Mutations in a minibinder against a DUF1893 protein

The target is a DUF1893 domain-containing protein from a Chloroflexota bacterium.

Target sequence: MTDLEIAKQKLNSDSLAFVIVNAGAILCAGTREGIGELIETIDALGDTLHGAALADKIVGKAVAMVARAAHIRAVYSPMMSQAACDALVVAHIPFEYDHLVPLVLNKRNDGPCPMERLTLPIDEPAQATAALREFVKARATQPLRTG

Starting binder: NPSARRTYSLEELVELFISRFRSFVEGLGDPDLSDEERAVLVRHGRESFPQYVEWILEAAEEERAAQ

All structures and outcomes here are computed predictions, with no measurement behind them.

1. The starting binder is the first parent, the design against which a variant is judged. E36Y replaces a glutamate in its second helix that only grazes target A138 and Q142. With this mutation applied, predicted binding is reduced, and the parent stays. The tyrosine rests against target A138, a contact that does not explain the decline.

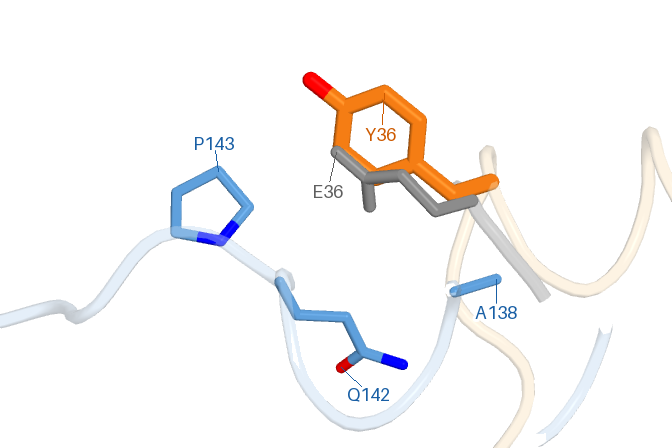
E36Y, with the old side chain gray, the new one orange, and target A138, Q142 and P143 blue. In every panel, a dashed line is a polar contact in that particular model; some don't hold up in repeat predictions, and the text doesn't count them.

2. Y52F removes the hydroxyl from a helix 2 tyrosine that lies against target P121. Relative to the parent, it weakens the modelled association and is dropped. The ring still meets P121, but binder P2 leaves target V90 and A91, and binder A4 loses its backbone hydrogen bond to target D123. The cost may therefore arise indirectly, in the binder's N-terminal loop.

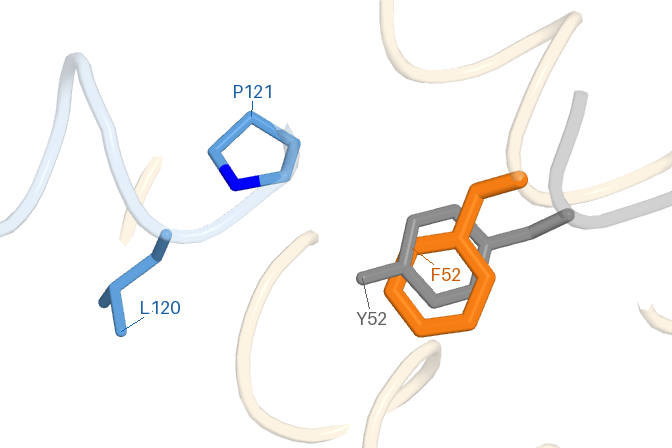
Y52F beside target L120 and P121.

3. A4P places proline in that loop, where the alanine backbone bonds to target D123. If we introduce it, we see looser predicted binding, so alanine remains. Proline touches D123 without the hydrogen bond, and binder P2 loses target A91. Proline has no amide hydrogen and restricts the backbone, either of which could cost the bond.

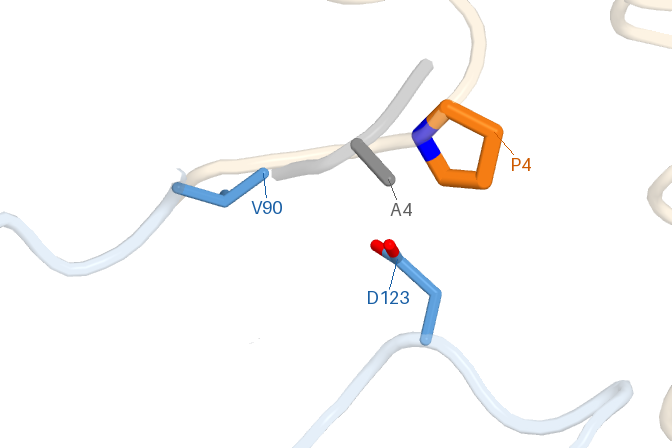
A4P with target V90 and D123.

4. G27M adds a long side chain to the loop between the binder's helices, where glycine brushes target R117. By the model's reckoning, this variant is a far weaker binder than the parent, and it is discarded. No reliable bound arrangement emerges; methionine may be too large for the available space.

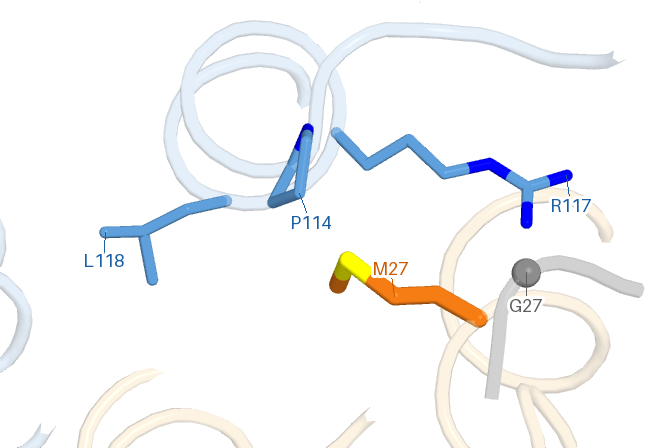
G27M near target P114, R117 and L118.

5. E37D shortens a helix 2 glutamate that lies along target F135, A138 and R139. With this change, predicted binding falls sharply, and glutamate stays. The binder can no longer be placed with confidence. Since the charge is conserved, the likely causes are aspartate's shorter reach and its poorer fit to a helix.

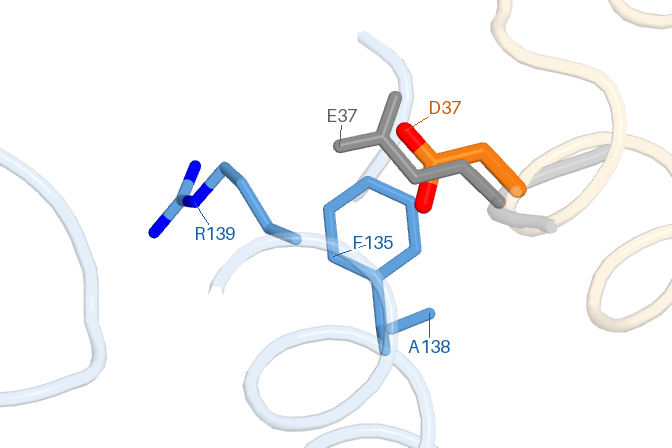
The E37D variant laid onto the parent's pose, with target F135, A138 and R139.

6. G27N puts a polar amide in place of the loop glycine at the edge of target R117. It greatly weakens the computed association and is not kept. The complex is uncertain, as with methionine. Asparagine can often adopt backbone angles favored by glycine, so crowding seems a likelier shared cause than loop geometry.

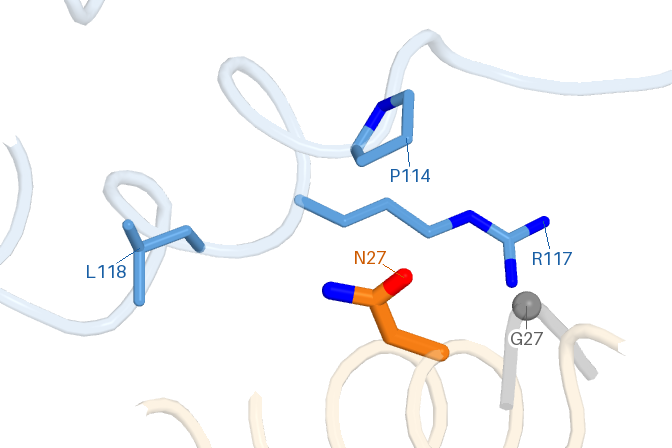
G27N near target P114, R117 and L118.

7. G27A adds just a methyl group to the same glycine beside target R117. Introducing it, we see roughly steady predicted binding, and the parent is retained. Alanine nestles against R117 and binder Y52 gains a hydrogen bond to the backbone of target P121, while binder H44 loses target L118. The site apparently has room for a methyl but little more.

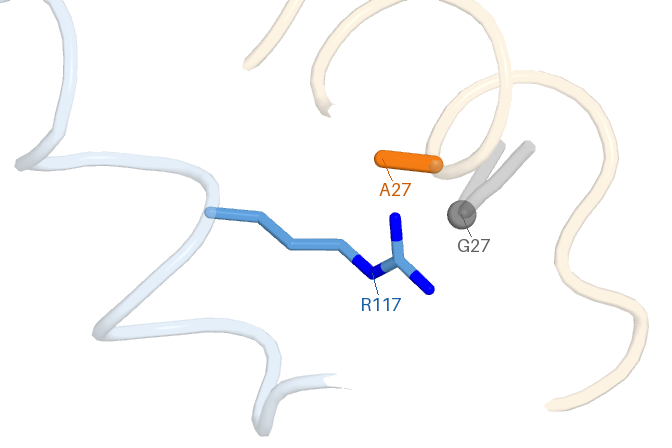
G27A beside target R117.

8. S48G removes a helix 2 side chain that sits against target P121. The model rates this variant a stronger binder, and it becomes the parent. Glycine hardly reaches P121, but binder Y8 now meets target V90 and bonds to the backbone of target D86. Binder R20 trades its hydrogen bond to target L120 for a salt bridge with target D86, and binder S23 loses its backbone bond to target R117. Although glycine usually destabilizes helices, its small size may let the binder settle differently.

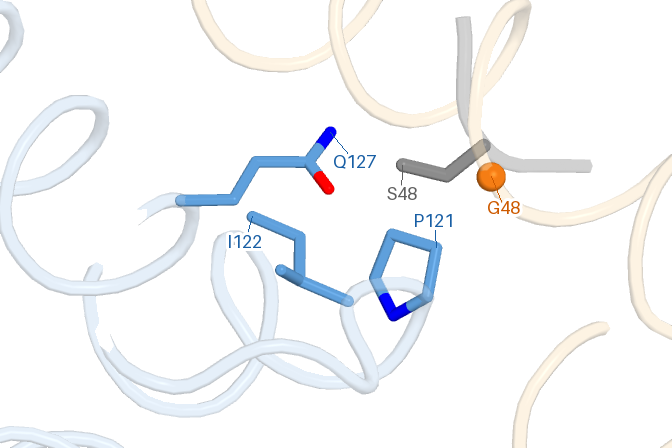
S48G with target P121, I122 and Q127.

9. L41F enlarges a helix 2 leucine in contact with target R117 and L118. With the ring in place, binding is expected to be about the same, so leucine stays. Phenylalanine additionally reaches target P114 and F135. Binder N1, P2 and S3 gain hydrogen bonds, while binder T7 and Y8 leave target V90 and Y8 loses its bond to target D86. These changes plausibly cancel.

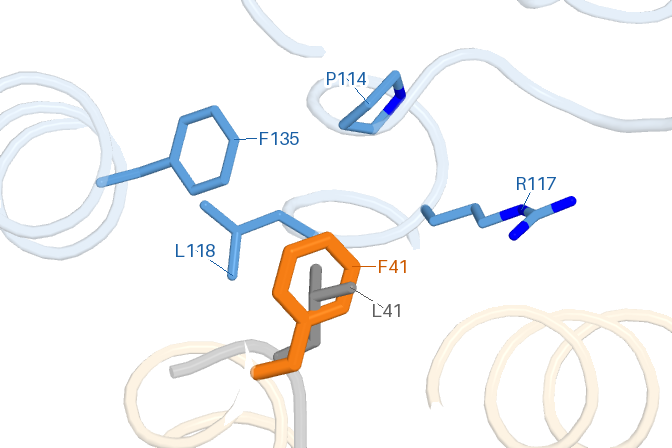
L41F among target P114, R117, L118 and F135.

10. L33Y alters a leucine in the connecting loop that rests on target P114 and F135. Relative to the parent, it strengthens the predicted association and is carried forward with S48G. Tyrosine keeps both contacts and adds packing and a hydrogen bond with target R117. A ring tipped with a hydroxyl seems well suited to a nonpolar patch bordered by arginine, though the binder's N-terminal contacts also rearrange.

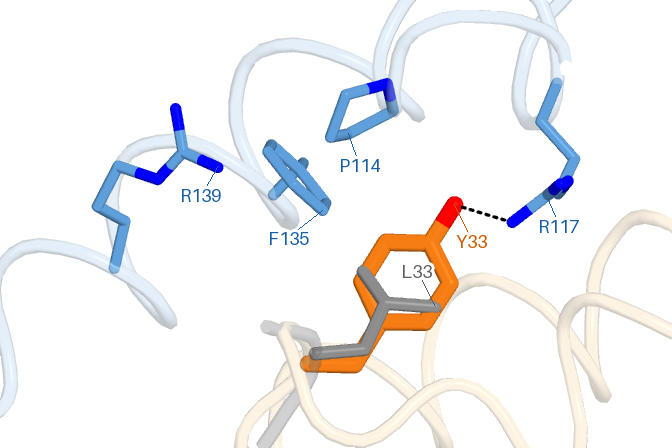
L33Y with target P114, R117, F135 and R139.

11. R20K exchanges a helix 1 arginine that leans on target L120, close to the like charge of target K61. If we make this exchange, predicted binding is much looser, and arginine is retained. No dependable complex is found. Positive charge alone appears insufficient: arginine's broad guanidinium group may offer packing and hydrogen bonding that lysine cannot.

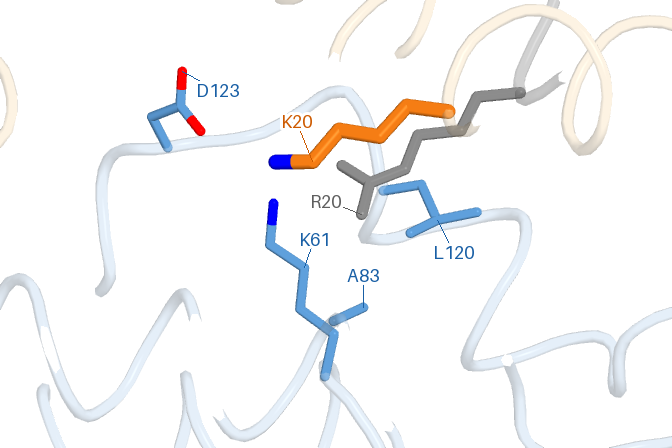
R20K with target K61, A83, L120 and D123.

12. F49Q substitutes an amide for the helix 2 ring that covers target P121. By the model's estimate, the variant binds far more weakly, and it is set aside. Its position on the target is unresolved. Aromatic faces pair well with proline rings, and flexible, polar glutamine is probably a poor replacement.

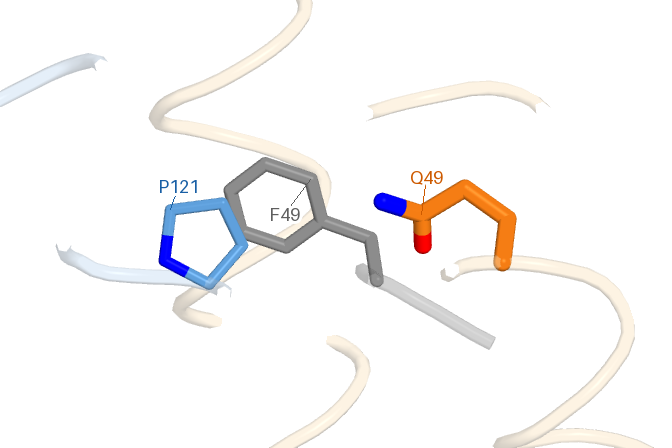
F49Q beside target P121.

13. W55L trims a helix 2 tryptophan that touches target D123. With leucine here, predicted binding is essentially maintained, and the parent stands. Leucine makes no lasting target contact, and binder P2 and S3 lose interactions. However, binder F24 engages target R117 and binder R20 pairs with target D86, which may compensate.

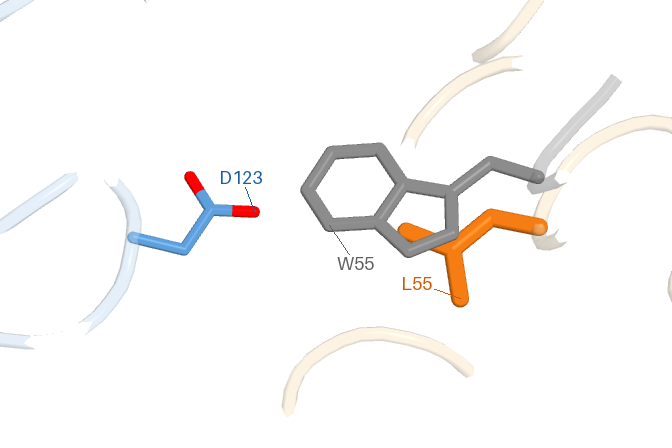
W55L near target D123.

14. Y52E puts an acid in place of the helix 2 tyrosine, which in this parent bonds to the backbone of target L120. It scarcely alters the modelled association and is not adopted. Glutamate has no persistent partner on the target. Binder F24 gains contacts with target R117 and P121 as binder P2 and S3 lose contacts, suggesting that the tyrosine's bond is replaceable here.

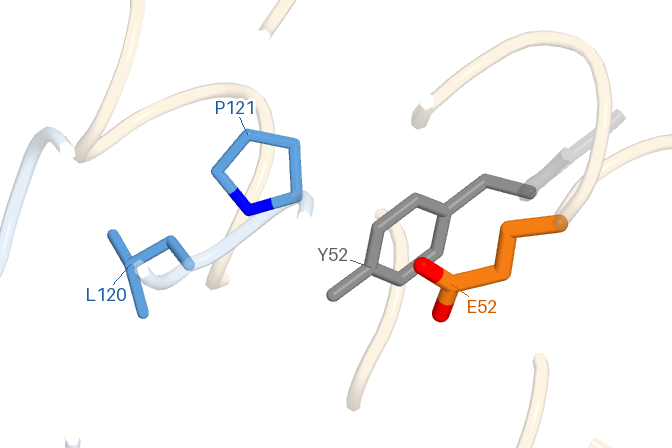
Y52E with target L120 and P121.

15. P50A replaces a proline within helix 2 that has no stable contact with the target. On introducing it, we see tighter predicted binding, and this variant becomes the parent. Alanine also stays clear of the target. The binder's N-terminal loop exchanges hydrogen bonds for packing, with P2 on target A91 and T7 and Y8 on target V90. Restoring a backbone amide hydrogen may regularize the helix and so help indirectly.

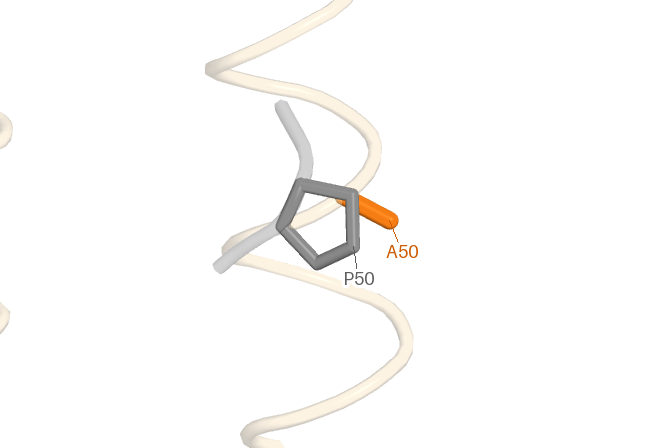
P50A, with no target residue close enough to draw.

16. A4H brings an imidazole to the N-terminal position whose backbone bonds to target D123. The model judges this variant a weaker binder, so alanine is kept. Histidine only skims D123, and the hydrogen bond disappears. Because proline loses it too, the bond probably depends on a local fit that alanine allows.

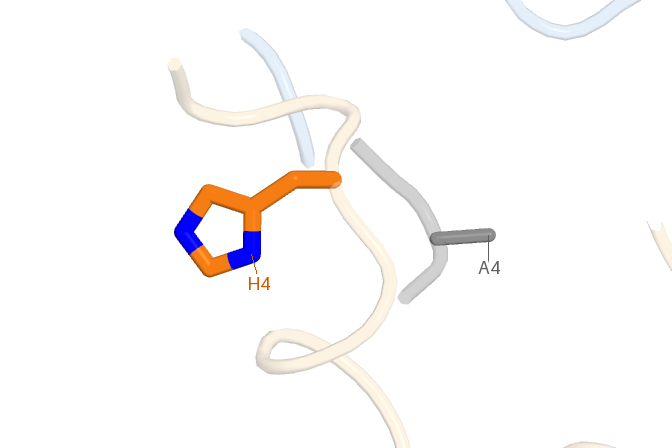
A4H, with the parent laid onto the variant's pose and no target residue near enough to draw.

17. Y33W enlarges the loop tyrosine that lies against target P114, R117 and F135 and bonds to R117. With tryptophan substituted, computed binding is greatly reduced, and tyrosine stays. The model finds no convincing placement. As both leucine and tyrosine are accommodated, the wider indole probably exceeds the space.

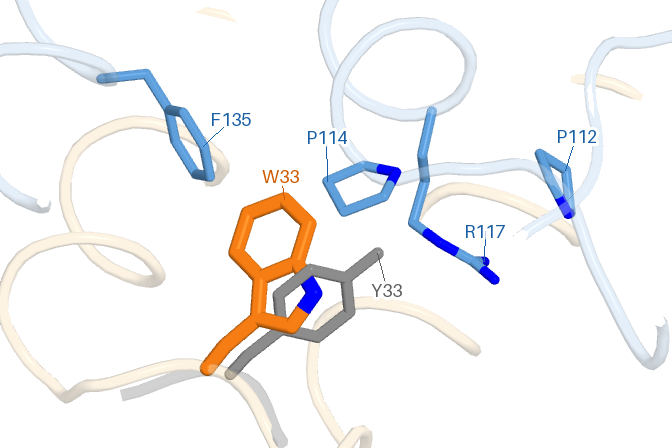
Y33W with target P112, P114, R117 and F135.

18. S23I puts a branched hydrophobic group on helix 1, where the serine backbone bonds to target R117. Relative to the parent, the predicted association hardly changes, and serine remains. Isoleucine preserves the bond and adds contacts with target L103, P112 and L120. Why this extra packing brings no gain is unclear.

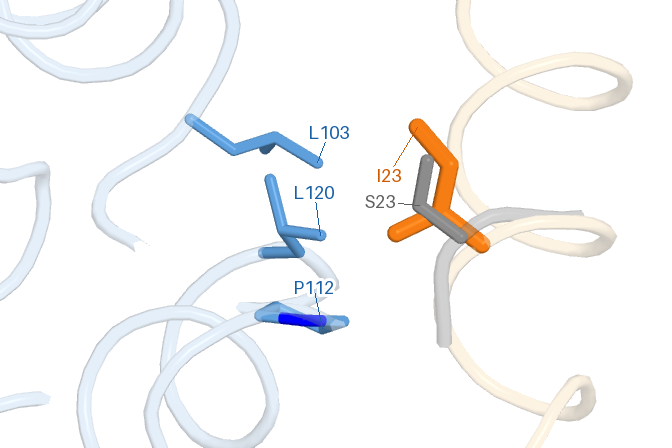
S23I with target L103, P112 and L120.

19. Y52H gives a smaller ring to the helix 2 tyrosine, which now only grazes target P121 and D123. If we introduce it, predicted binding loosens, and the parent is kept. Histidine just reaches D123, while binder R20 gains polar contacts with target L120 and D123. As with Y52F, binder P2 leaves target V90 and A91 and binder A4 loses its backbone bond, again suggesting an indirect cost.

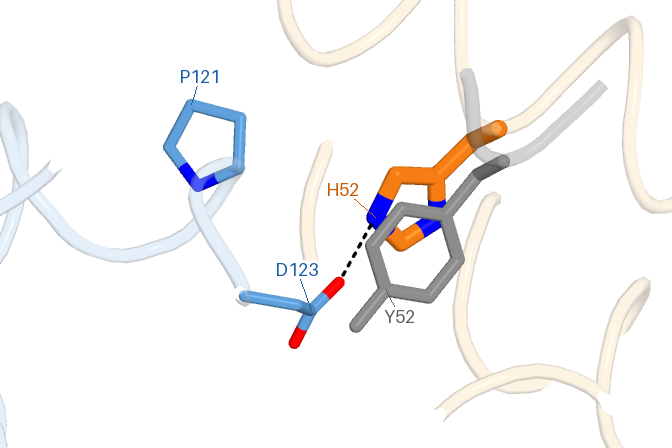
Y52H near target P121 and D123.

The best design combines L33Y, S48G and P50A. Its interface is confidently modelled, and it is predicted to bind far better than the starting binder.

Final binder: NPSARRTYSLEELVELFISRFRSFVEGLGDPDYSDEERAVLVRHGREGFAQYVEWILEAAEEERAAQ

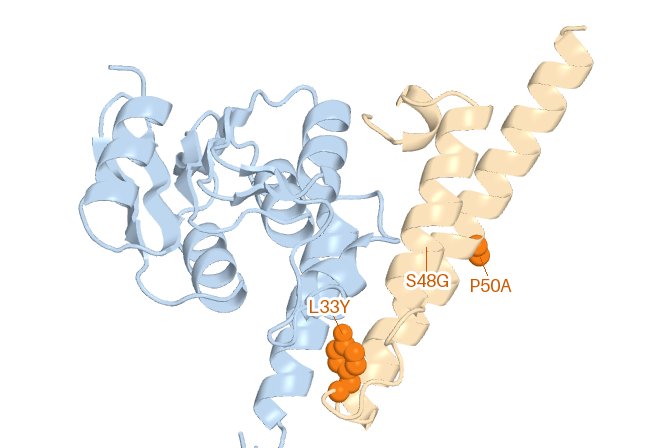
The final complex, with the target pale blue, the binder pale orange, and the side chains changed by L33Y, S48G and P50A as orange spheres.

The predictions favor a binder that covers the target's nonpolar surface at P114, L118, P121 and F135 and offers hydrogen bonds to target R117. On the binder, this means tyrosine at 33, a hydrophobic residue such as leucine or phenylalanine at 41, and an aromatic ring at 49. Charged positions appear to need the proper shape too: arginine at 20, which in the final complex meets target D86 and L120, and glutamate at 37, which pairs with target R139 and R145. Binder V40, R43 and H44 gather around target E134, and binder D30 and D32 pair with target R108, though no variant tests them.

Elsewhere in the binder, the predictions prefer glycine to serine at 48, alanine to proline at 50, and alanine at 4, with its backbone bonded to target D123. Position 27 should remain glycine or alanine. Positions 23 and 55 tolerate the changes tried, while 52 accepts glutamate but fares worse with phenylalanine or histidine, each in a different parent. Tyrosine at 36 is disfavored. The changes most to avoid are larger side chains at 27, tryptophan at 33, glutamine at 49, and the seemingly conservative R20K and E37D.